Side-chain substitutions in a minibinder against an ArsR family regulator

The starting design is a helical minibinder of 67 residues that lies against its target with its third and fourth helices. The target is an ArsR family transcriptional regulator from Bacillota, and the sequence used may be just one domain of it. Every structure and outcome described here is computed, and nothing has been measured.

Target sequence: MGNEHNALACGNFIEDSIDFDFYKALFDPVRSKILVYIASSGKKSVNEIAENFTQDRSVISRHLDLMSRYGIISKTKINRYVFYEVNSTFILDKFEETTENLKRLLEITKSK

Starting design: QKYPISPEQRERAERFRERFPDDEAAQELYKKFMATGDPAFYRAIKFYDENPNSPSAKFLLALFANQ

The predicted pose of the binder on its target:
């Protein structure tokens, strides 16, 4: 009744506490460089981004689509042009959530 | 400045500026917060002040400082 239940609860809490897919989308070497570029340069189109990277446009586009799916960047449409920008507050929301959840996990393991 | 800055927010932002005097991203984030009052910049200041020097916190700081 004791340690088995605590181990199951701890394992489930870890899986619910850390959005691993989000962080895999965020911390890719190429995507991280794209993010810093957009953050410093403002709203950018796929073509403008691709001009600053060695990867071709289709590779850049797939990176942007993935990051957009996970909320890391946002699309905005101005007239006929599509621009991407970093959703820094959403990223901060995730960091705060993860930090808070990890603090709770530490309390559970200490109280065993 | 679009958002009012409370006395509590001002005090934390000033302490943050003094705490990280050689960190260019921290200084830039302070300036952007004081210029706008934007609560998103304040949240970033608070997060870094509470979780300093980790690689993820530095990455976050760079994102906000460059906006």
């Amino acid at each position: 009744m004791g340690n088995e239940h605590n181990a199951l609860a701890c394992g489930n809490f870890i899986e619910d506490s850390i959005d691993f897919d989000f962080y895999k989308a965020l911390f890719d070497p190429v995507r991280s460089k794209i993010l810093v570029y957009i953050a410093s340069s403002g709203k950018k189109s796929v073509n403008e981004i691709a001009e600053n990277f060695t990867q071709d446009r289709s590779v850049i586009s797939r990176h942007l689509d993935l990051m957009s799916r996970y909320g890391i960047i946002s699309k905005t449409k101005i007239n006929r042009y599509v621009f991407y920008e970093v959703n820094s507050t959403f990223i901060l929301d995730k960091f705060e959530e993860t930090t808070e959840n990890l603090k709770r996990l530490l309390e559970i393991t200490k109280s065993k | 400045q679009k958002y009012p800055i409370s006395p509590e927010q001002r005090e934390r932002a000033e302490r943050f500026r003094e705490r990280f005097p050689d960190d260019e991203a921290a200084q830039e984030l302070y300036k952007k917060f004081m210029a706008t009052g934007d609560p998103a910049f304040y949240r970033a200041i608070k997060f870094y002040d509470e979780n300093p020097n980790s690689p993820s916190a530095k990455f976050l700081l760079a994102l906000f400082a460059n906006q």

From helix 3, the binder's Arg43 rests on the target's Leu92 and forms salt bridges with Asp93 and Glu96, while the binder's Phe47 lies against Leu92, Phe95 and Glu96. Helix 4 supplies most of the remaining contact. Its Ser56 meets the target's Phe95, its Phe59 covers Leu26 and Phe27, and its Leu60 sits on Leu92 and Phe95. Further along, the binder's Leu63 touches the target's Val86, Phe64 lies over Ser88 and Leu92, and Asn66 meets Ser40. The binder's last residue, Gln67, makes a hydrogen bond to the target's Ser88. The site is mostly helical, though Val86 belongs to a strand.

All substitutions are in the binder. Each mutant is made from the running best and compared with it, and at first that is the starting design.

1. Phe59→Thr comes out far behind in the prediction. The phenylalanine on helix 4 covers the target's Leu26 and Phe27, a nonpolar patch well suited to an aromatic ring. Threonine is much shorter and partly polar, and the mutant cannot be placed on the target with confidence. A reasonable inference is that the starting design, with its particular neighbouring residues, leans on this ring. Phe59 stays.

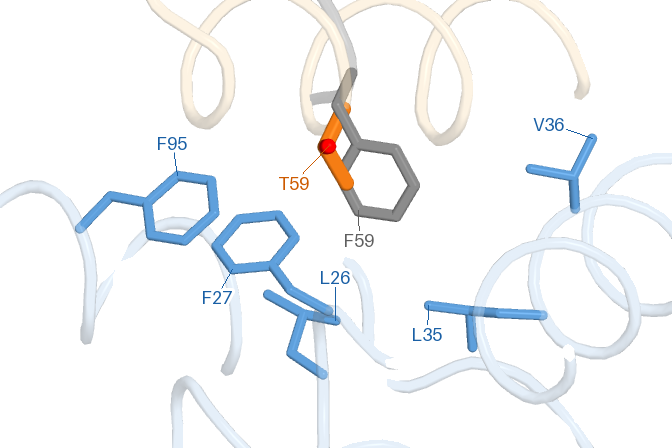
Phe59→Thr beside the target's Leu26, Phe27, Leu35, Val36 and Phe95, with the old side chain gray, the new one orange and target residues blue. The close-ups each come from a single predicted structure, whose polar contacts are dashed; the text counts only contacts that most of the models share.

2. With Arg43→His, the modelled interaction gets much weaker. Arginine does two jobs here: its long stem lies on the target's Leu92, and its charged tip pairs with Asp93 and Glu96. Histidine is shorter and mostly uncharged at neutral pH, so it probably cannot do both. No reliable binding arrangement emerges, and the starting design remains the running best.

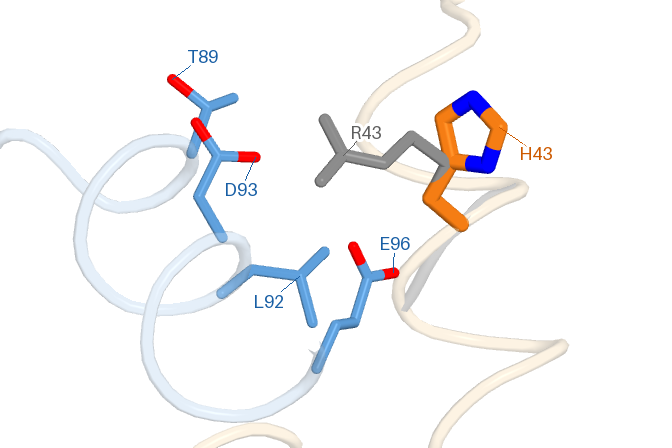
Arg43→His, laid onto the earlier design's pose, with the target's Thr89, Leu92, Asp93 and Glu96.

3. Arg43→Asn + Leu63→Ala is predicted to bind far more weakly. Asparagine has no positive charge to offer the target's Asp93 and Glu96, and alanine lacks the reach with which Leu63 meets Val86. The mutant's position on the target is uncertain. Either loss could be responsible, and since they come together, their shares cannot be separated. Neither is kept.

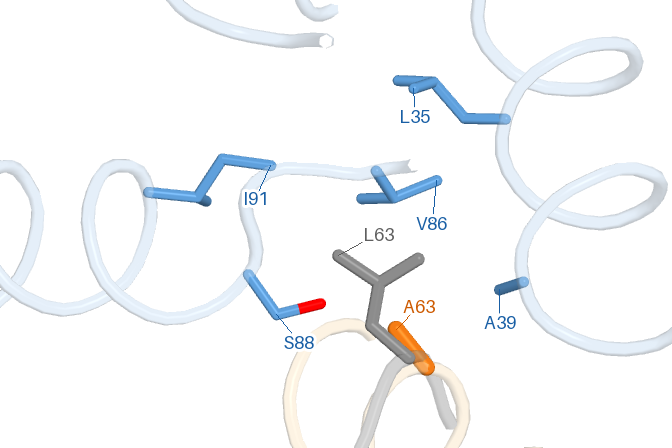
Leu63→Ala, laid onto the earlier design's pose, with the target's Leu35, Ala39, Val86, Ser88 and Ile91.

4. Under Arg43→Ala + Phe47→Leu + Phe64→Tyr, the modelled interface deteriorates sharply. All three original side chains touch the target's Leu92. Alanine removes the salt bridges, leucine offers less surface than the ring lying against the target's Phe95, and tyrosine brings a hydroxyl to the contact with Ser88 and Leu92. There is no trustworthy model of this complex, and no single substitution can be blamed. Still, the result agrees with the other mutants lacking Arg43. The running best is unchanged.

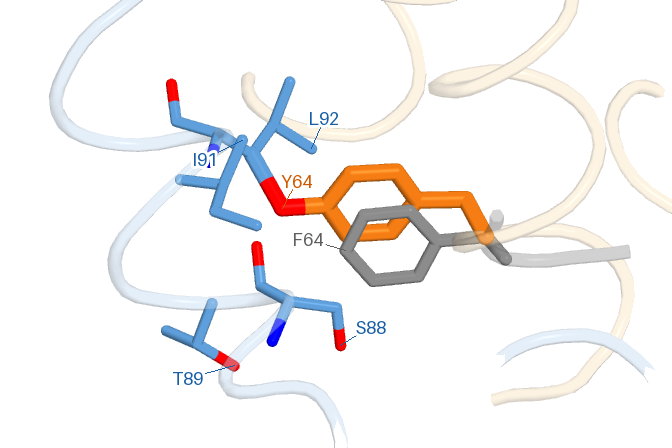
Phe64→Tyr with the target's Ser88, Thr89, Ile91 and Leu92.

5. Gln67→Ser leaves the prediction about level. The terminal glutamine is hydrogen-bonded to the target's Ser88, whereas the shorter serine only brushes Ala39 and Ser88. The bond therefore seems to contribute little, as is common at a mobile chain end where water competes for the same partners. With no clear gain, Gln67 is retained.

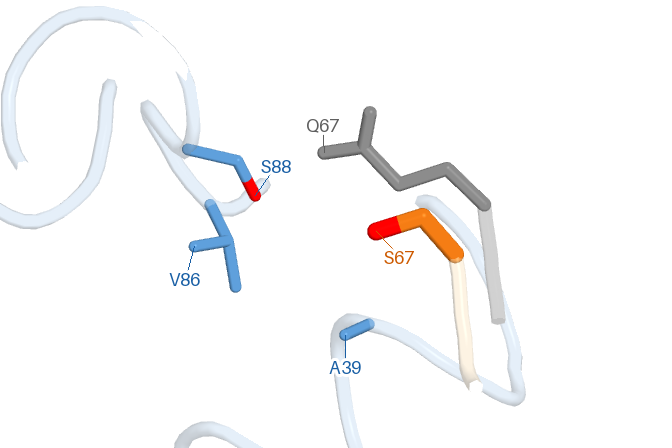
Gln67→Ser with the target's Ala39, Val86 and Ser88.

6. Ser56→Gln is predicted to bind more tightly. At this position on helix 4, serine reaches only the target's Phe95, while glutamine lies against both Phe95 and Phe27. Its methylene groups and flat, neutral amide can rest on aromatic rings, and bridging these two plausibly explains the gain. This mutant becomes the running best.

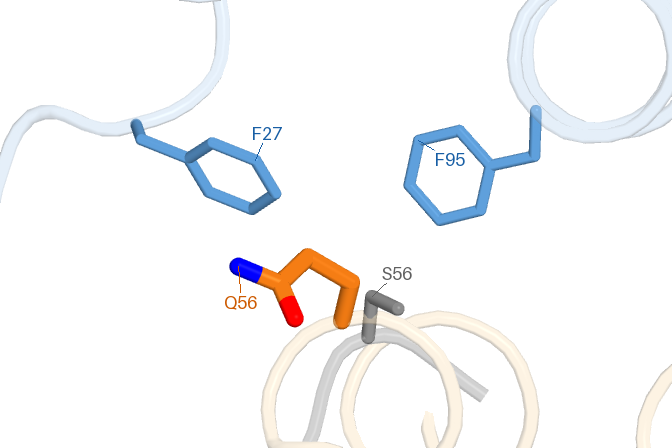
Ser56→Gln with the target's Phe27 and Phe95.

7. Asp23→Asn + Leu63→Phe + Asn66→Leu falls far behind in the prediction. Asp23 is in a binder loop with no lasting target contact. In the running best, Leu63 sits against the target's Val86, Ser88 and Ile91, and Asn66 lies on Ala39 and Ser40, with a hydrogen bond between its backbone and that of Ser40. A ring at 63 may crowd its site, and leucine at 66 may disturb a partly polar edge. The mutant has no dependable placement to tell these possibilities apart, and all three substitutions are dropped.

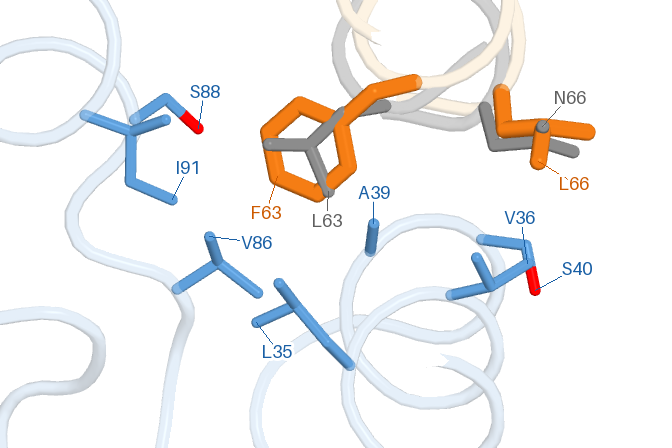
Leu63→Phe + Asn66→Leu with the target's Leu35, Val36, Ala39, Ser40, Val86, Ser88 and Ile91.

8. The substitution Gln56→Arg makes the modelled interaction weaker. Arginine lies against the target's Phe27 and Phe95 just as glutamine does, so the contacts do not explain the difference. One possibility is that a charged group costs more to strip of water than these rings repay. Length alone is apparently not enough, and Gln56 stays.

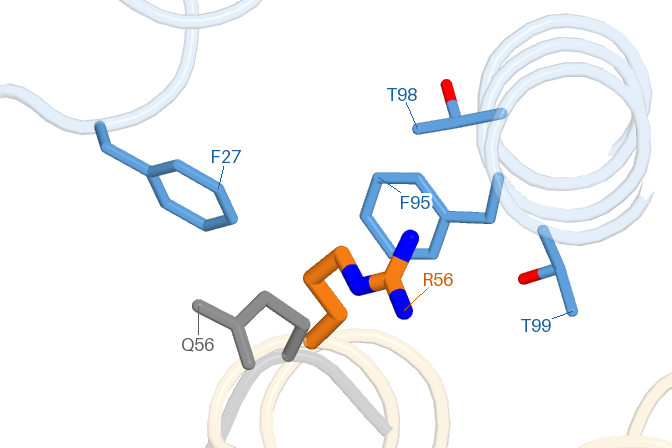
Gln56→Arg with the target's Phe27, Phe95, Thr98 and Thr99.

9. Leu63→Phe, now on its own, is predicted to bind much more weakly. Leucine fits against the target's Val86, Ser88 and Ile91, but with phenylalanine no convincing complex forms. Both residues are hydrophobic, which points to shape: a broad, rigid ring probably does not fit where a branched chain does. This substitution would be enough to account for mutant 7, leaving the effects of its two companions unknown. Leu63 is kept.

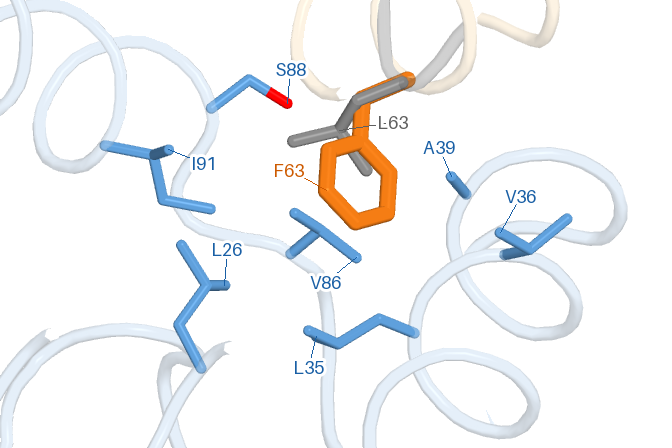
Leu63→Phe with the target's Leu26, Leu35, Val36, Ala39, Val86, Ser88 and Ile91.

10. With Lys46→Arg + Ala62→Ile, the modelled interface improves. Position 46, on helix 3, keeps its positive charge and has no persistent target contact in either form. Ala62, on helix 4, has none either, but isoleucine extends far enough to graze the target's Val36. This small nonpolar contact is the visible candidate for the gain, although neither substitution is tested alone. Both pass into the new running best.

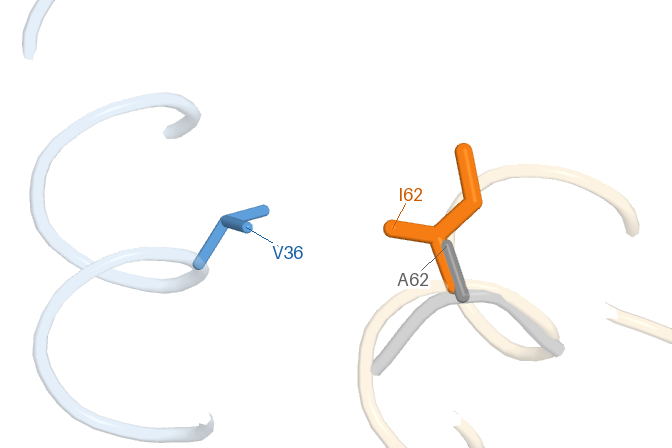
Ala62→Ile with the target's Val36.

11. Arg12→Leu + Ala57→Gly + Phe59→Thr comes out ahead in the prediction. Position 12, on helix 1, makes no steady contact before or after, and glycine at 57 gives up only a faint touch on the target's Phe95. The larger change is at 59. Phenylalanine here lies against the target's Leu26, Phe27, Ser32 and Leu35, whereas threonine rests on Phe95. Meanwhile the binder's Pro55 gains a contact with the target's Phe27, Leu63 firms up its contacts with Ser88 and Ile91, and Phe47 lets go of Leu92 and Glu96. The pattern suggests that the binder settles a little differently.

The same Phe59→Thr is strongly unfavorable in mutant 1. Here Gln56 already covers the target's Phe27 and Ile62 reaches toward Val36, which may make the ring dispensable, and Gly57 may let the helix adjust. No one substitution can take the credit, but the effect of a residue evidently depends on its surroundings. All three are carried forward in the running best.

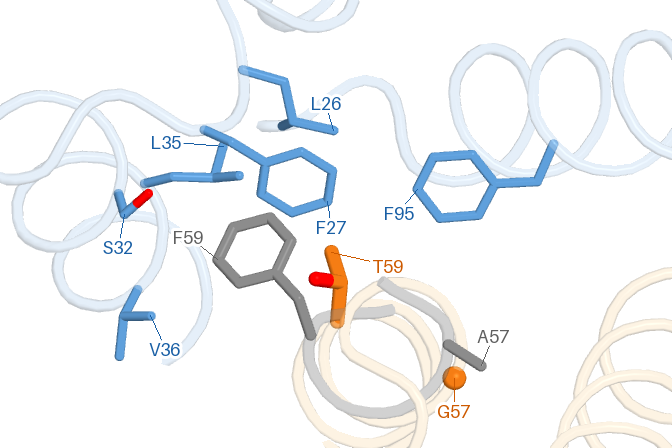
Phe59→Thr + Ala57→Gly with the target's Leu26, Phe27, Ser32, Leu35, Val36 and Phe95.

12. For Ala44→Met + Gln67→Tyr, the modelled interaction gets far weaker. Ala44, on helix 3, lightly touches the target's Leu92, and Gln67 hydrogen-bonds to Ser88. The mutant finds no reliable seat on the target. Since serine at 67 is tolerated in mutant 5, added bulk at one or both positions is a likelier cause than the loss of that bond. The pair is discarded.

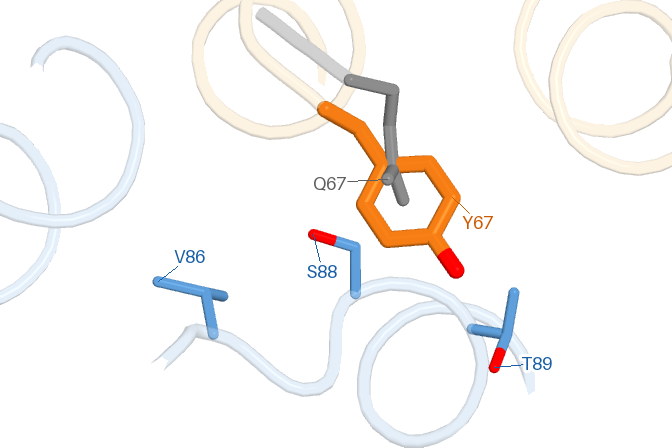
Gln67→Tyr with the target's Val86, Ser88 and Thr89.

13. Lys2→Arg makes no real difference to predicted binding. It exchanges one positive side chain for another near the binder's N-terminus, where neither holds a contact with the target. The running best stands.

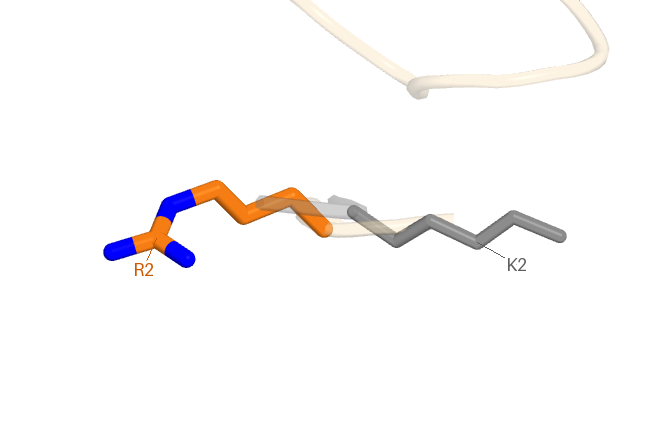
Lys2→Arg, with no target residue close enough to draw.

14. After Asn53→Asp, the modelled interaction is about as strong as before. The substitution adds a negative charge to the loop before helix 4, and neither residue engages the target. Elsewhere, the hydrogen bond from the binder's Gln67 to the target's Ser88 disappears, another sign that it matters little. Asn53 is retained.

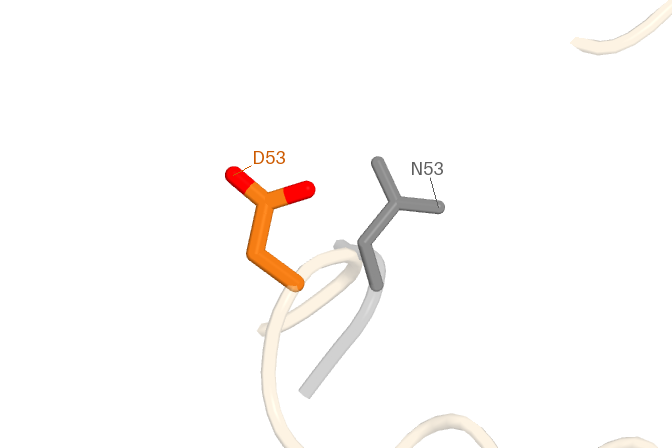
Asn53→Asp, with no target residue near enough to show.

15. Glu28→Arg comes out roughly even in the prediction. This reverses a charge on helix 2, but neither side chain makes a steady contact with the target. Charge seems to count where it has a partner, as at Arg43, and little here. The substitution is not adopted.

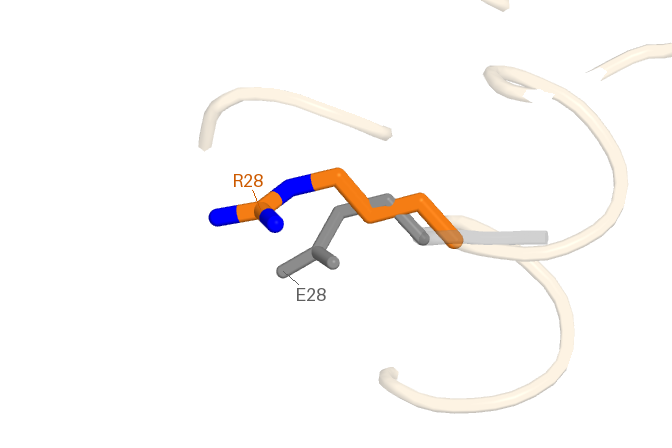
Glu28→Arg, with no target residue within drawing range.

16. The modelled interface deteriorates badly with Thr59→Ser + Leu63→Val. Thr59 rests on the target's Phe95, and Leu63 now fits among Leu35, Val86, Ser88 and Ile91. Each replacement is one carbon smaller, and valine is also less comfortable in a helix than leucine. The mutant cannot be positioned with any certainty. Underfilling at one or both sites is a plausible cause, so Thr59 and Leu63 stay.

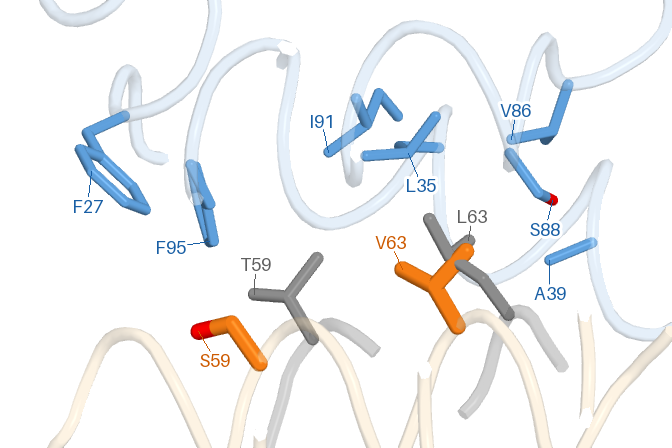
Leu63→Val + Thr59→Ser with the target's Phe27, Leu35, Ala39, Val86, Ser88, Ile91 and Phe95.

17. Ala35→Glu is predicted to bind about as tightly as the running best. This position on the binder's helix 2 has no stable target contact with either residue, so the added length and charge appear to go unused. The binder keeps its alanine.

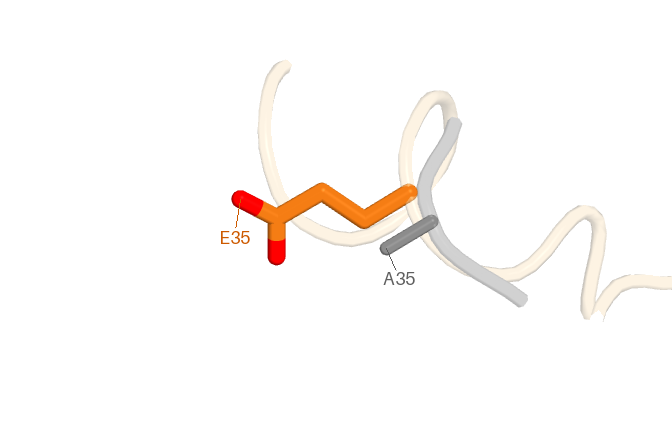
Ala35→Glu, with no target residue close enough to appear.

18. Lys2→Arg + Asp22→Gly + Asn53→Asp leaves the modelled interface essentially unchanged. All three positions are in binder loops and make no lasting target contact before or after. Two of the substitutions are also neutral singly, and combining them with Gly22 brings no gain. None is carried forward.

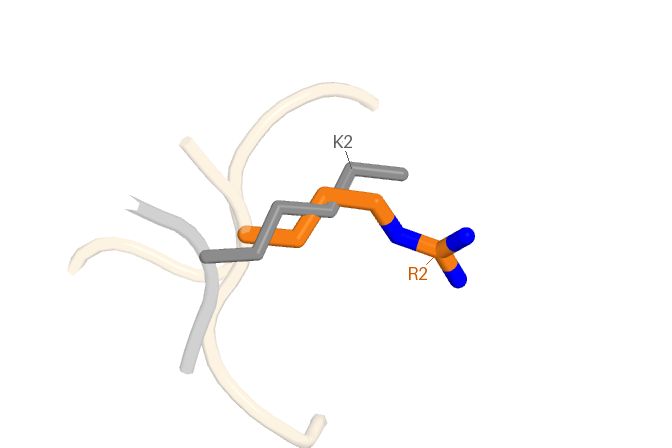
Lys2→Arg, with no target residue drawn because none is close enough.

The best design overall is mutant 11, which carries Arg12→Leu + Lys46→Arg + Ser56→Gln + Ala57→Gly + Phe59→Thr + Ala62→Ile. It is predicted to bind far more tightly than the starting design, and its interface is modelled with confidence.

Final design: QKYPISPEQRELAERFRERFPDDEAAQELYKKFMATGDPAFYRAIRFYDENPNSPQGKTLLILFANQ

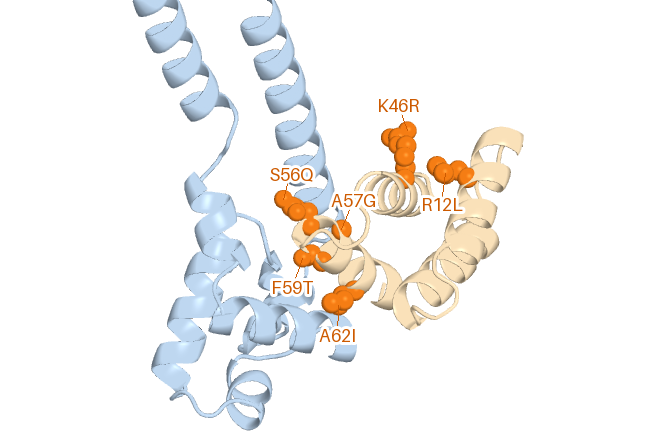
The whole final complex, with the target pale blue, the binder pale orange and the side chains that differ from the start as orange spheres.

For this target, the predictions favor a mostly nonpolar helical face with a charged anchor beside it. The anchor is the binder's Arg43, long enough to lie on the target's Leu92 and pair with Asp93 and Glu96. The binder's Phe47, Leu60 and Phe64 cover the stretch around the target's Leu92 and Phe95. Position 63 favors leucine, fitted among the target's Leu35, Val86, Ser88 and Ile91. Position 56 favors neutral glutamine over serine or arginine for spanning the target's Phe27 and Phe95. The best model also sets the binder's Ile62 on the target's Val36 and Asn66 on Ala39 and Ser40. Position 59 depends on context, with phenylalanine preferred in the starting design and threonine serving in the final one.

The predictions argue against a shorter, neutral residue at 43, arginine at 56 and an aromatic ring at 63. Smaller residues at 63 and bulky ones at 44 and 67 also look risky, though they appear only in combinations. The hydrogen bond from Gln67 seems optional, and the surface and loop substitutions tried on their own, away from the target, bring no predicted benefit.